Nanobody variants against a bacterial cro/C1-type protein

The target was a bacterial protein containing a cro/C1-type helix-turn-helix domain, and the site was a largely helical patch of its surface.

Target sequence: MSKPEQDKLRKQFTRKLAIHLRSVREEKGLTQEDLAFKAGINTAYYSHLERGVYSPTMFVIWKIAEALKIDLENFMKGFDY

Starting nanobody: QVQLQESGGGLVQAGGSLRLSCAASGTLYNITGMGWYRQAPGKERELVAGITNGGSPVYADSVKGRFTISRDNAKNTVYLQMNSLKPEDTAVYYCAVQQYGRGGGYGLEEYWGQGTQVTVSS

Backbone model:
């Protein structure tokens, strides 16, 4: 896979994850600030996650799931990738 | 086994100031954040201000520029300086502390204070 093709795939995945993060947060009725605070994550960084700027680590995803009070399995079930 | 001691609420005129404080004690392993939530009658509890272990404060839009959160790590105490108070700031204010447990119980734990009434008269 060429570097341009890999970058395109990464951006596509990251955008889908950002949409899912926003969907789950809104379903739980949390603001970005409230979720970031509960997860112990920088609010600017969390905002970038929902805009598809960064692919988070699984550790970051676990912290977000813990703050949403759902397990990773249920978080991932709704992820349309 | 975390105890939260809140103080500083009360009755104040619009435009006035109050300072809330909350001291955490007990089994403190890995505090990730301390902050303040409020709940007005008939409304859901909402985040007012929080400060994480990284030291970056967050604020609700409705209080930005008027409220300042700060933390004394040596005392495990969080403060909320509330200036330019408005009647719509009237609520019960709750201290919140978050930490991860240790060992096999390492999930995120949340602890809440009893709440302190803040009443802002016009």
């Amino acid at each position: 896979m060429s570097k341009p093709e890999q970058d395109k795939l990464r951006k596509q995945f990251t955008r889908k994850l950002a949409i899912h993060l926003r969907s789950v947060r809104e379903e739980k009725g949390l603001t970005q600030e409230d979720l970031a605070f509960k997860a112990g994550i920088n609010t600017a960084y969390y905002s970038h996650l929902e805009r598809g700027v960064y692919s988070p680590t699984m550790f970051v995803i676990w912290k977000i799931a813990e703050a949403l009070k759902i397990d990773l399995e249920n978080f991932m079930k709704g992820f349309d990738y | 086994q975390v105890q939260l001691q809140e103080s500083g609420g009360g009755l104040v005129q619009a435009g006035g100031s109050l300072r809330l404080s909350c001291a955490a004690s007990g089994t403190l392993y890995n505090i990730t954040g301390m902050g303040w939530y409020r709940q007005a009658p008939g409304k859901e509890r909402e985040l007012v201000a929080g400060i994480t272990n990284g030291g970056s404060p967050v604020y609700a839009d409705s209080v930005k520029g008027r409220f300042t959160i700060s933390r004394d790590n040596a005392k495990n105490t969080v403060y909320l300086q509330m200036n330019s108070l408005k009647p719509e700031d009237t609520a019960v204010y709750y201290c919140a502390v978050q930490q991860y447990g240790r060992g096999g119980g390492y999930g995120l734990e949340e602890y809440w204070g009893q709440g302190t009434q803040v009443t802002v008269s016009s």

Numbering was sequential along each chain, with no antibody scheme applied. Initially, binder Y37, L47, V58 and Q98 gathered around target F37, while binder E110, in CDR3, formed salt bridges with target K38 and K69. All structures were modelled, and binding effects were predicted from those models rather than measured. Each variant was built on the incumbent, the best design so far.

1. T52→S/Y100→V. Binder T52 had grazed target F37 and G40, and Y100 had rested on target W62. The binder with these mutations was predicted to underperform the incumbent. No reliable pose emerged, though valine may have been too short to replace the ring.

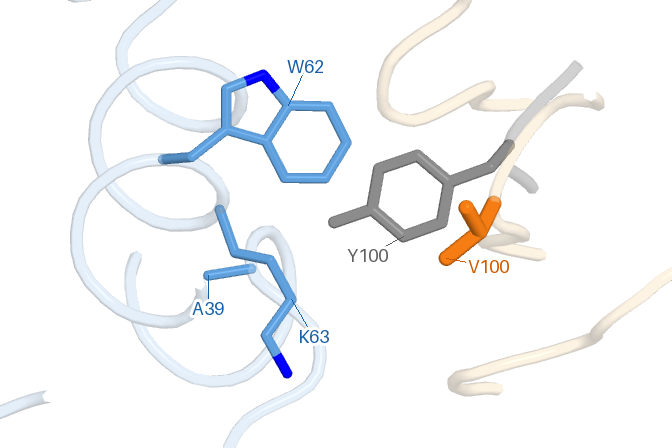
Y100→V beside target A39, W62 and K63, with the old side chain gray, the new one orange and target residues blue. These views use one predicted model apiece and draw its polar contacts as dashes; the discussion ignores those that don't recur across predictions.

2. G50→W/I51→V. Both CDR2 residues had lightly touched target F37. Predicted affinity was sharply reduced. The binder could not be placed confidently; tryptophan possibly filled space that the target's ring needed.

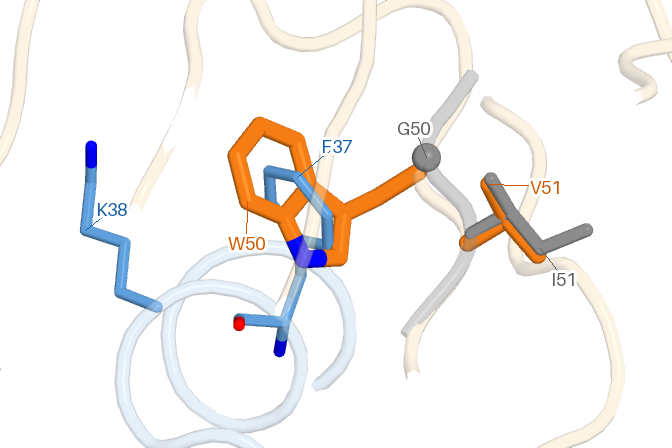
G50→W/I51→V overlaid on the earlier pose, with target F37 and K38.

3. G33→I/G35→A/G50→N/Y100→F. The binder's glycines had bordered target F37, and Y100 had lain against target W62. This variant was a far weaker predicted binder than the incumbent. Its pose was uncertain, but crowding around target F37 was a plausible cause.

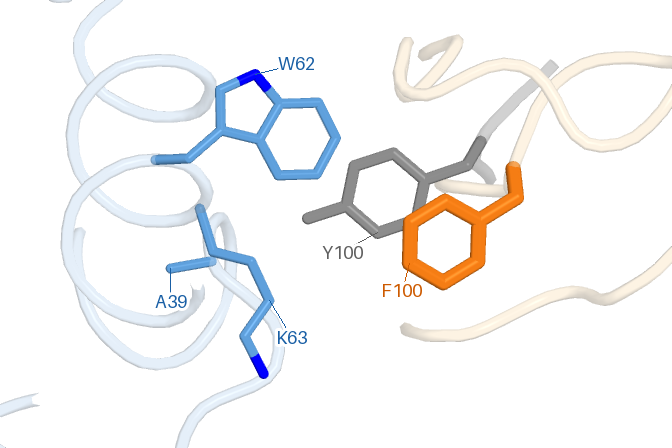
Y100→F overlaid on the earlier pose, with target A39, W62 and K63.

4. S56→D/Q98→P. Binder S56 had lacked a steady partner, while Q98 had packed against target F37 and K38. Our calculations indicated that the pair favored complex formation, and this variant became the incumbent. D56 hydrogen-bonded to target N42, and P98 preserved the glutamine's packing. Binder T32 gained a hydrogen bond to the target K38 backbone, although those from binder Y37 to target K38 and from the L108 backbone to target E66 were lost. Aspartate suits an amide partner and proline may have stiffened the base of CDR3, but neither effect was isolated.

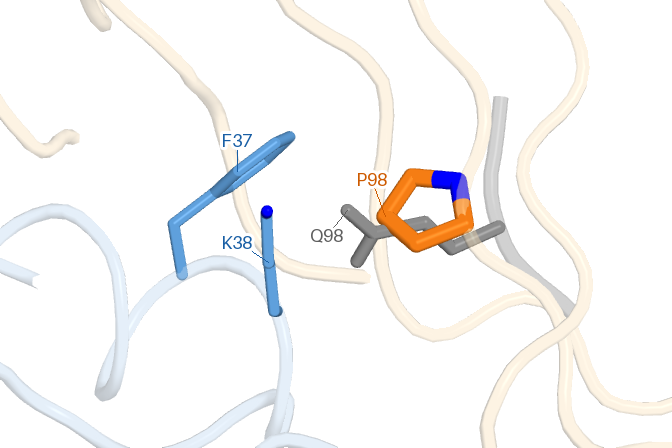
Q98→P beside target F37 and K38.

5. I51→Y/Y59→R/Y100→T/L108→F. Binder I51 and Y59 had brushed target F37 and E33, respectively. Y100 had hydrogen-bonded to the target A39 backbone and contacted target W62, K63 and E66. L108 had touched target K38, E66 and A67, sharing a backbone-to-backbone hydrogen bond with E66. The variant probably bound much less strongly, according to the modelling. Without a dependable pose, lost reach at binder position 100 was only one candidate explanation.

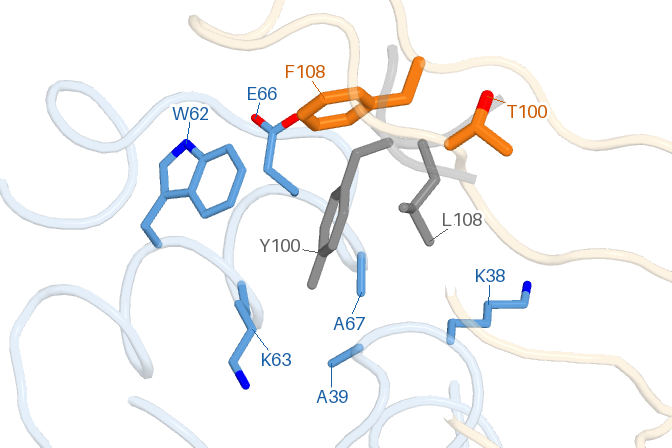
L108→F/Y100→T overlaid on the earlier pose, with target K38, A39, W62, K63, E66 and A67.

6. G101→P/G107→F. Binder G101 had made no lasting contact, and the G107 backbone had hydrogen-bonded to target E66. The binder with both mutations was predicted to fall far short of the incumbent. It adopted a different pose, with P101 against target Y45 and F107 lacking a steady partner. Replacing flexible glycines may have reshaped CDR3.

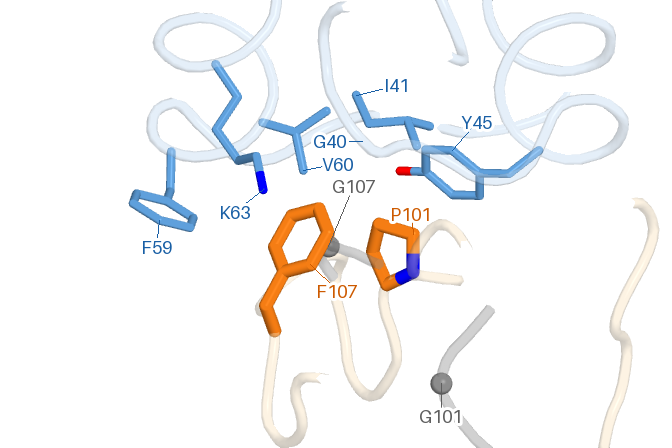
G107→F/G101→P near target G40, I41, Y45 and K63, with the old binder overlaid on the new pose.

7. G35→L/P98→M/G105→N/Y106→L. Binder G35 and G105 had skimmed target F37 and E66, respectively; P98 had contacted target F37 and K38, and Y106 target D71. Computed affinity was greatly reduced. L35 now pressed on target F37, M98 kept only target K38, L106 met target W62, and N105 found no stable contact. Binder Y37 and L47 both lost target F37, suggesting that added bulk had displaced it from the framework.

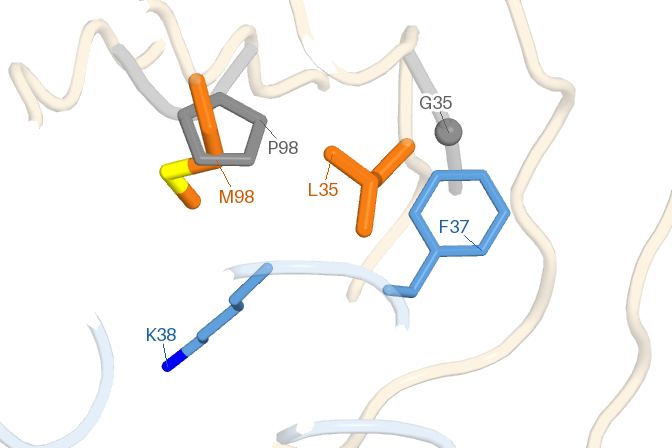
P98→M/G35→L beside target F37 and K38.

8. G33→L/Y59→F/G107→R/L108→S. Binder G33 and Y59 had grazed target F37 and E33, respectively. The G107 and L108 backbones had bonded to target E66, with the leucine also against target K38 and A67. This variant was modelled as a much weaker binder than the incumbent. Its placement was unresolved, so crowding at binder position 33 and lost hydrophobic packing at 108 remained guesses.

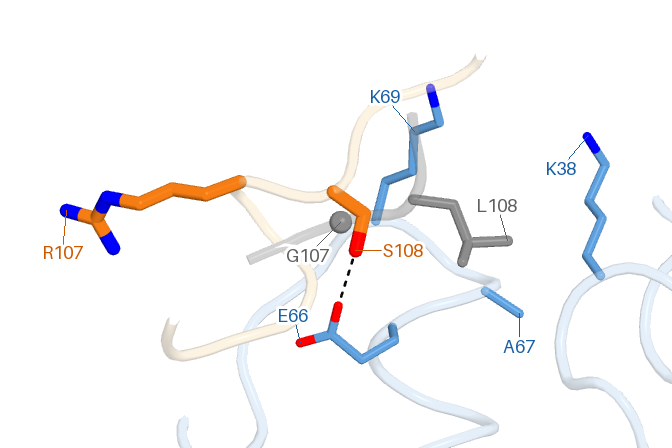
L108→S/G107→R beside target K38, E66, A67 and K69.

9. G35→S/G105→K. These binder glycines had made glancing contact with target F37 and E66, respectively. Our calculations indicated that the mutations disfavored complex formation. K105 had no steady partner, and S35 packed against target F37, which again lost binder Y37 and L47. Even serine may have been too large here.

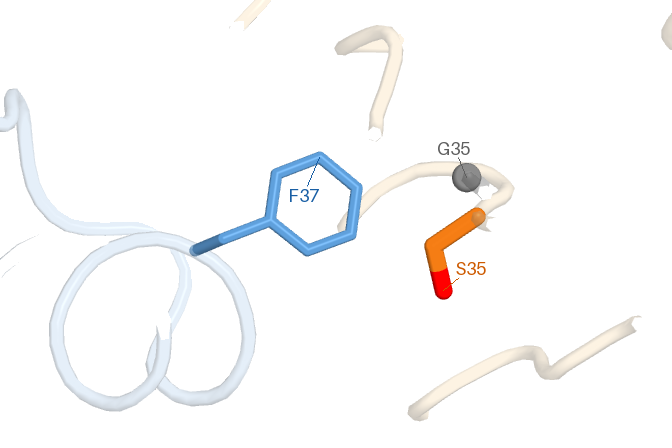
G35→S beside target F37.

10. V58→A/Y106→F/G107→F/L108→I. Binder V58 had contacted target E33 and F37, and Y106 target D71. G107 and L108 had backbone bonds to target E66, with L108 also against target K38 and A67. The modelling suggested that this variant probably bound more strongly, and it became the incumbent. F107 lay across target E66, K69, I70 and D71, I108 kept target E66 and A67, and A58 and F106 made only faint contact. The new ring plausibly covered nonpolar surface on the target isoleucine and lysine stem. Since G107→F also appeared in variant 6, its value seemed to depend on context.

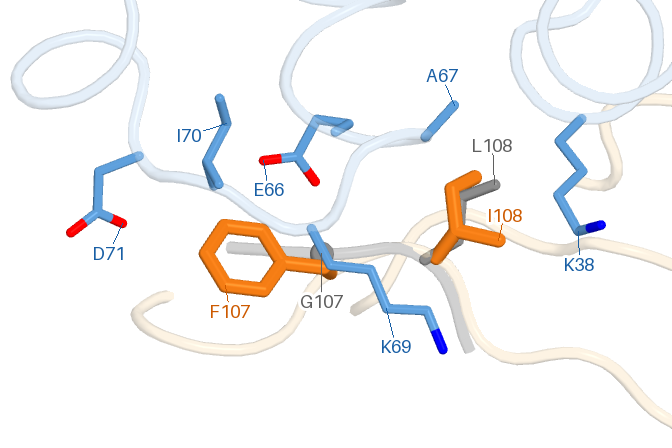
L108→I/G107→F beside target K38, E66, A67, K69, I70 and D71.

11. T32→I/G101→P. Binder T32 had packed against target K38 and A39 and hydrogen-bonded to the K38 backbone; G101 had no regular partner. Predicted affinity fell steeply. I32 touched target G40, P101 made no steady contact, and binder P98 and E110 stopped packing against target K38. The lost hydrogen bond might have mattered, but the proline shared with variant 6 suggested an unfavorable constraint on CDR3.

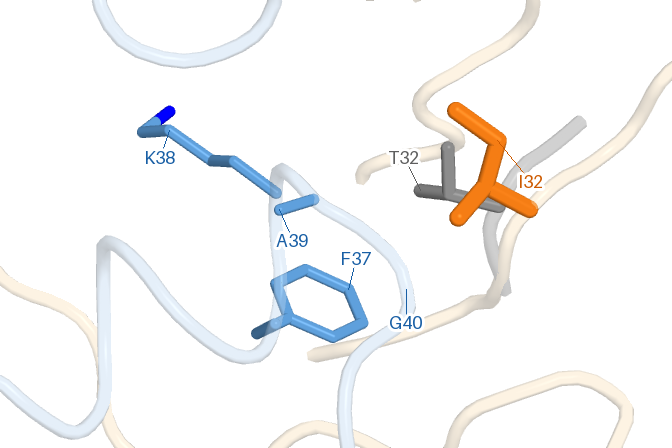
T32→I beside target F37, K38, A39 and G40.

12. T32→I/Y100→R/F107→G/I108→L. Binder T32 and Y100 had bonded to the target backbone at K38 and A39, respectively. F107 had covered target E66 and K69 through D71, and I108 target E66 and A67. The binder with these mutations was predicted to roughly match the incumbent, which was retained. R100 kept the tyrosine's contacts and added a salt bridge to target E66. I32 and G107 hardly reached the target, and L108 kept only target A67. The new charge pair may have offset the lost packing.

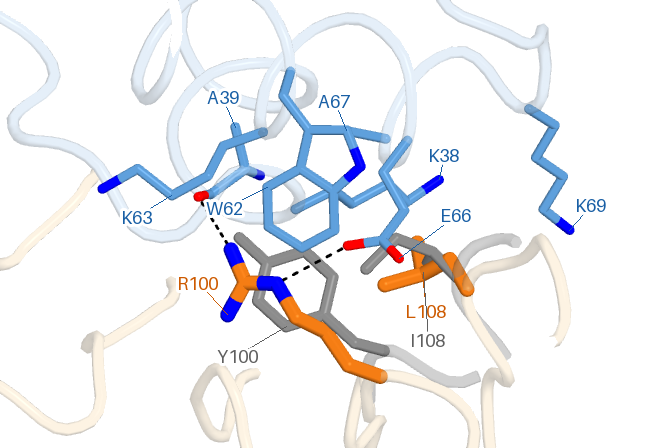
Y100→R/I108→L beside target A39, W62, K63, E66 and A67.

13. T32→I/D56→S/F106→G/I108→L. Binder T32 and D56 had hydrogen-bonded to target K38 and N42, respectively; F106 had brushed target E66, and I108 had rested on target E66 and A67. This variant was a far weaker predicted binder than the incumbent. No trustworthy pose was found. Losing the aspartate's bond or loosening CDR3, without a compensating salt bridge, could have contributed.

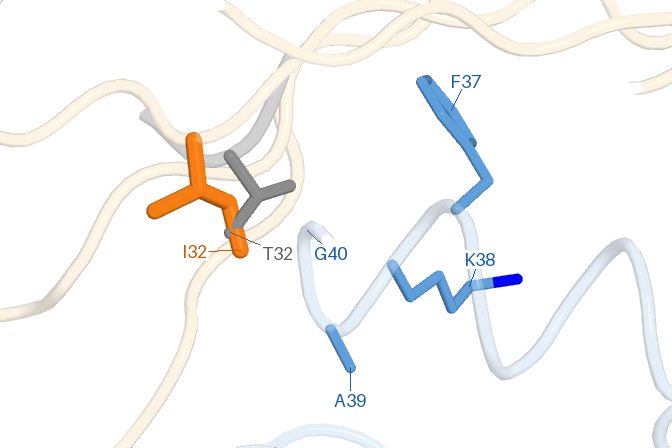
T32→I overlaid on the earlier pose, with target F37, K38, A39 and G40.

14. T32→I/Y59→F/Y100→R/E109→D. Binder T32 and Y100 had bonded to the target backbone, with Y100 also against target W62, K63 and E66. Y59 had grazed target E33, and E109 had no steady contact. Our calculations indicated that the set favored complex formation, making this variant the incumbent. R100 kept the target A39 bond and K63 packing and formed a salt bridge with target E66. I32 and F59 touched only lightly, D109 stayed unengaged, and target K38 gained packing from binder Y37 and I108 while losing P98. Comparison with variant 12 suggested that arginine helped when F107 and I108 remained, although F59 or D109 could have contributed.

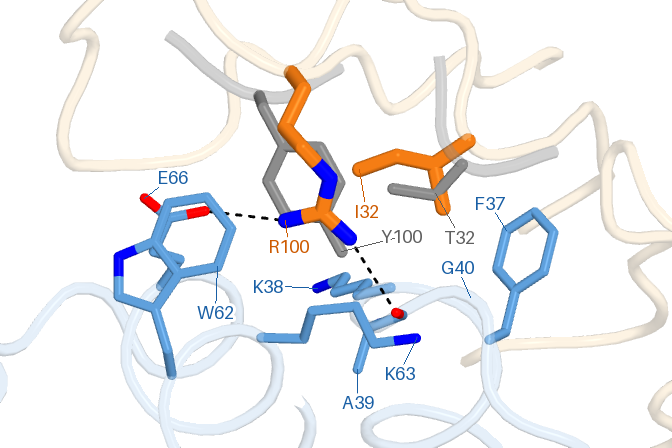
Y100→R/T32→I beside target K38, A39, W62, K63 and E66.

15. G35→W/G50→V/D56→Q/I108→R. The binder's glycines had bordered target F37, D56 had bonded to target N42, and I108 had contacted target K38, E66 and A67. By prediction, the variant probably bound far less strongly. It had no convincing pose. Bulk near target F37, or a positive charge near target K38, may have been responsible.

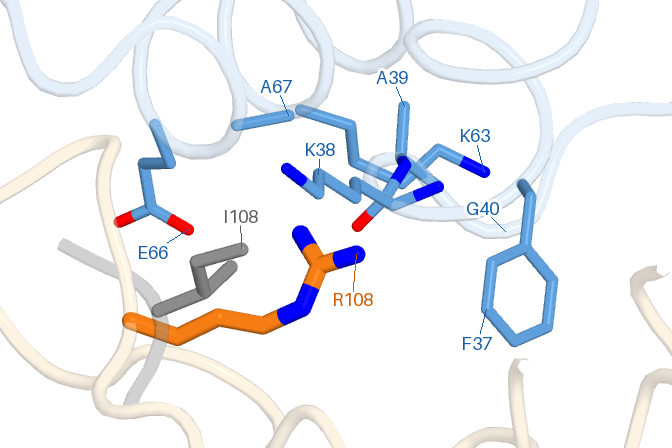
I108→R overlaid on the earlier pose, with target K38, K63, E66 and A67.

16. P98→Q/F106→Y. Both mutations restored starting residues; binder P98 had packed against target F37, and F106 had skimmed target E66. The binder with this pair was predicted to underperform the incumbent by a wide margin. It could not be positioned reliably, and the contacts did not explain so large a loss. The remodelled CDR3 perhaps relied on proline's rigidity.

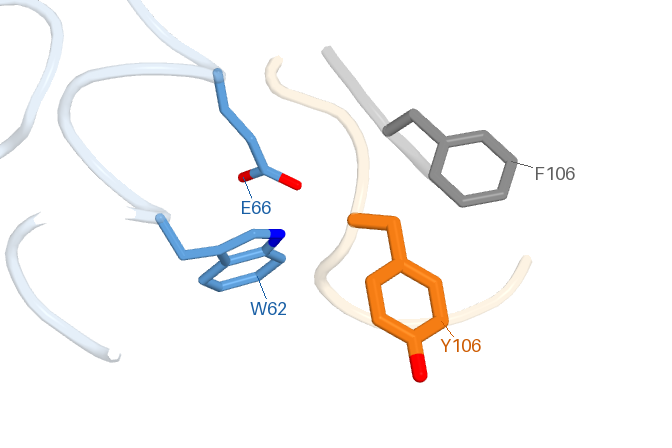
F106→Y overlaid on the earlier pose, with target W62 and E66.

Variant 14 was the best overall, carrying T32→I/S56→D/V58→A/Y59→F/Q98→P/Y100→R/Y106→F/G107→F/L108→I/E109→D. It was predicted to bind far better than the starting design, with moderate confidence in its modelled interface.

Final sequence: QVQLQESGGGLVQAGGSLRLSCAASGTLYNIIGMGWYRQAPGKERELVAGITNGGDPAFADSVKGRFTISRDNAKNTVYLQMNSLKPEDTAVYYCAVPQRGRGGGFFIDEYWGQGTQVTVSS

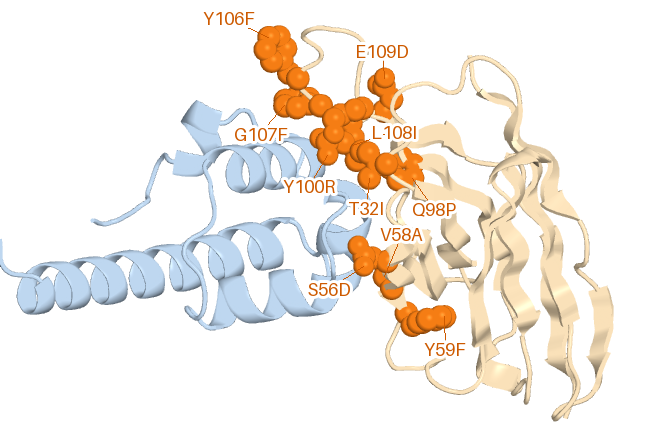
The final complex, with the target pale blue, the binder pale orange and side chains that differ from the start as orange spheres.

The predictions favored a binder that held target F37 between Y37, L47 and P98, with glycines at binder positions 33, 35 and 50 apparently leaving it room. Around that core, they favored complementary polar side chains: binder D56 for target N42, R100 for target E66 and the A39 backbone, and E110 for target K38 and K69. They also favored hydrophobic CDR3 residues, with aromatic F107 over target K69 and I70 and aliphatic I108 against target K38, E66 and A67. The mutations to avoid appeared to be enlarging those glycines, placing proline at binder position 101, shortening residue 100, making 108 polar, or giving up D56 or P98. Because mutations always came in groups, each single-position preference remained an inference.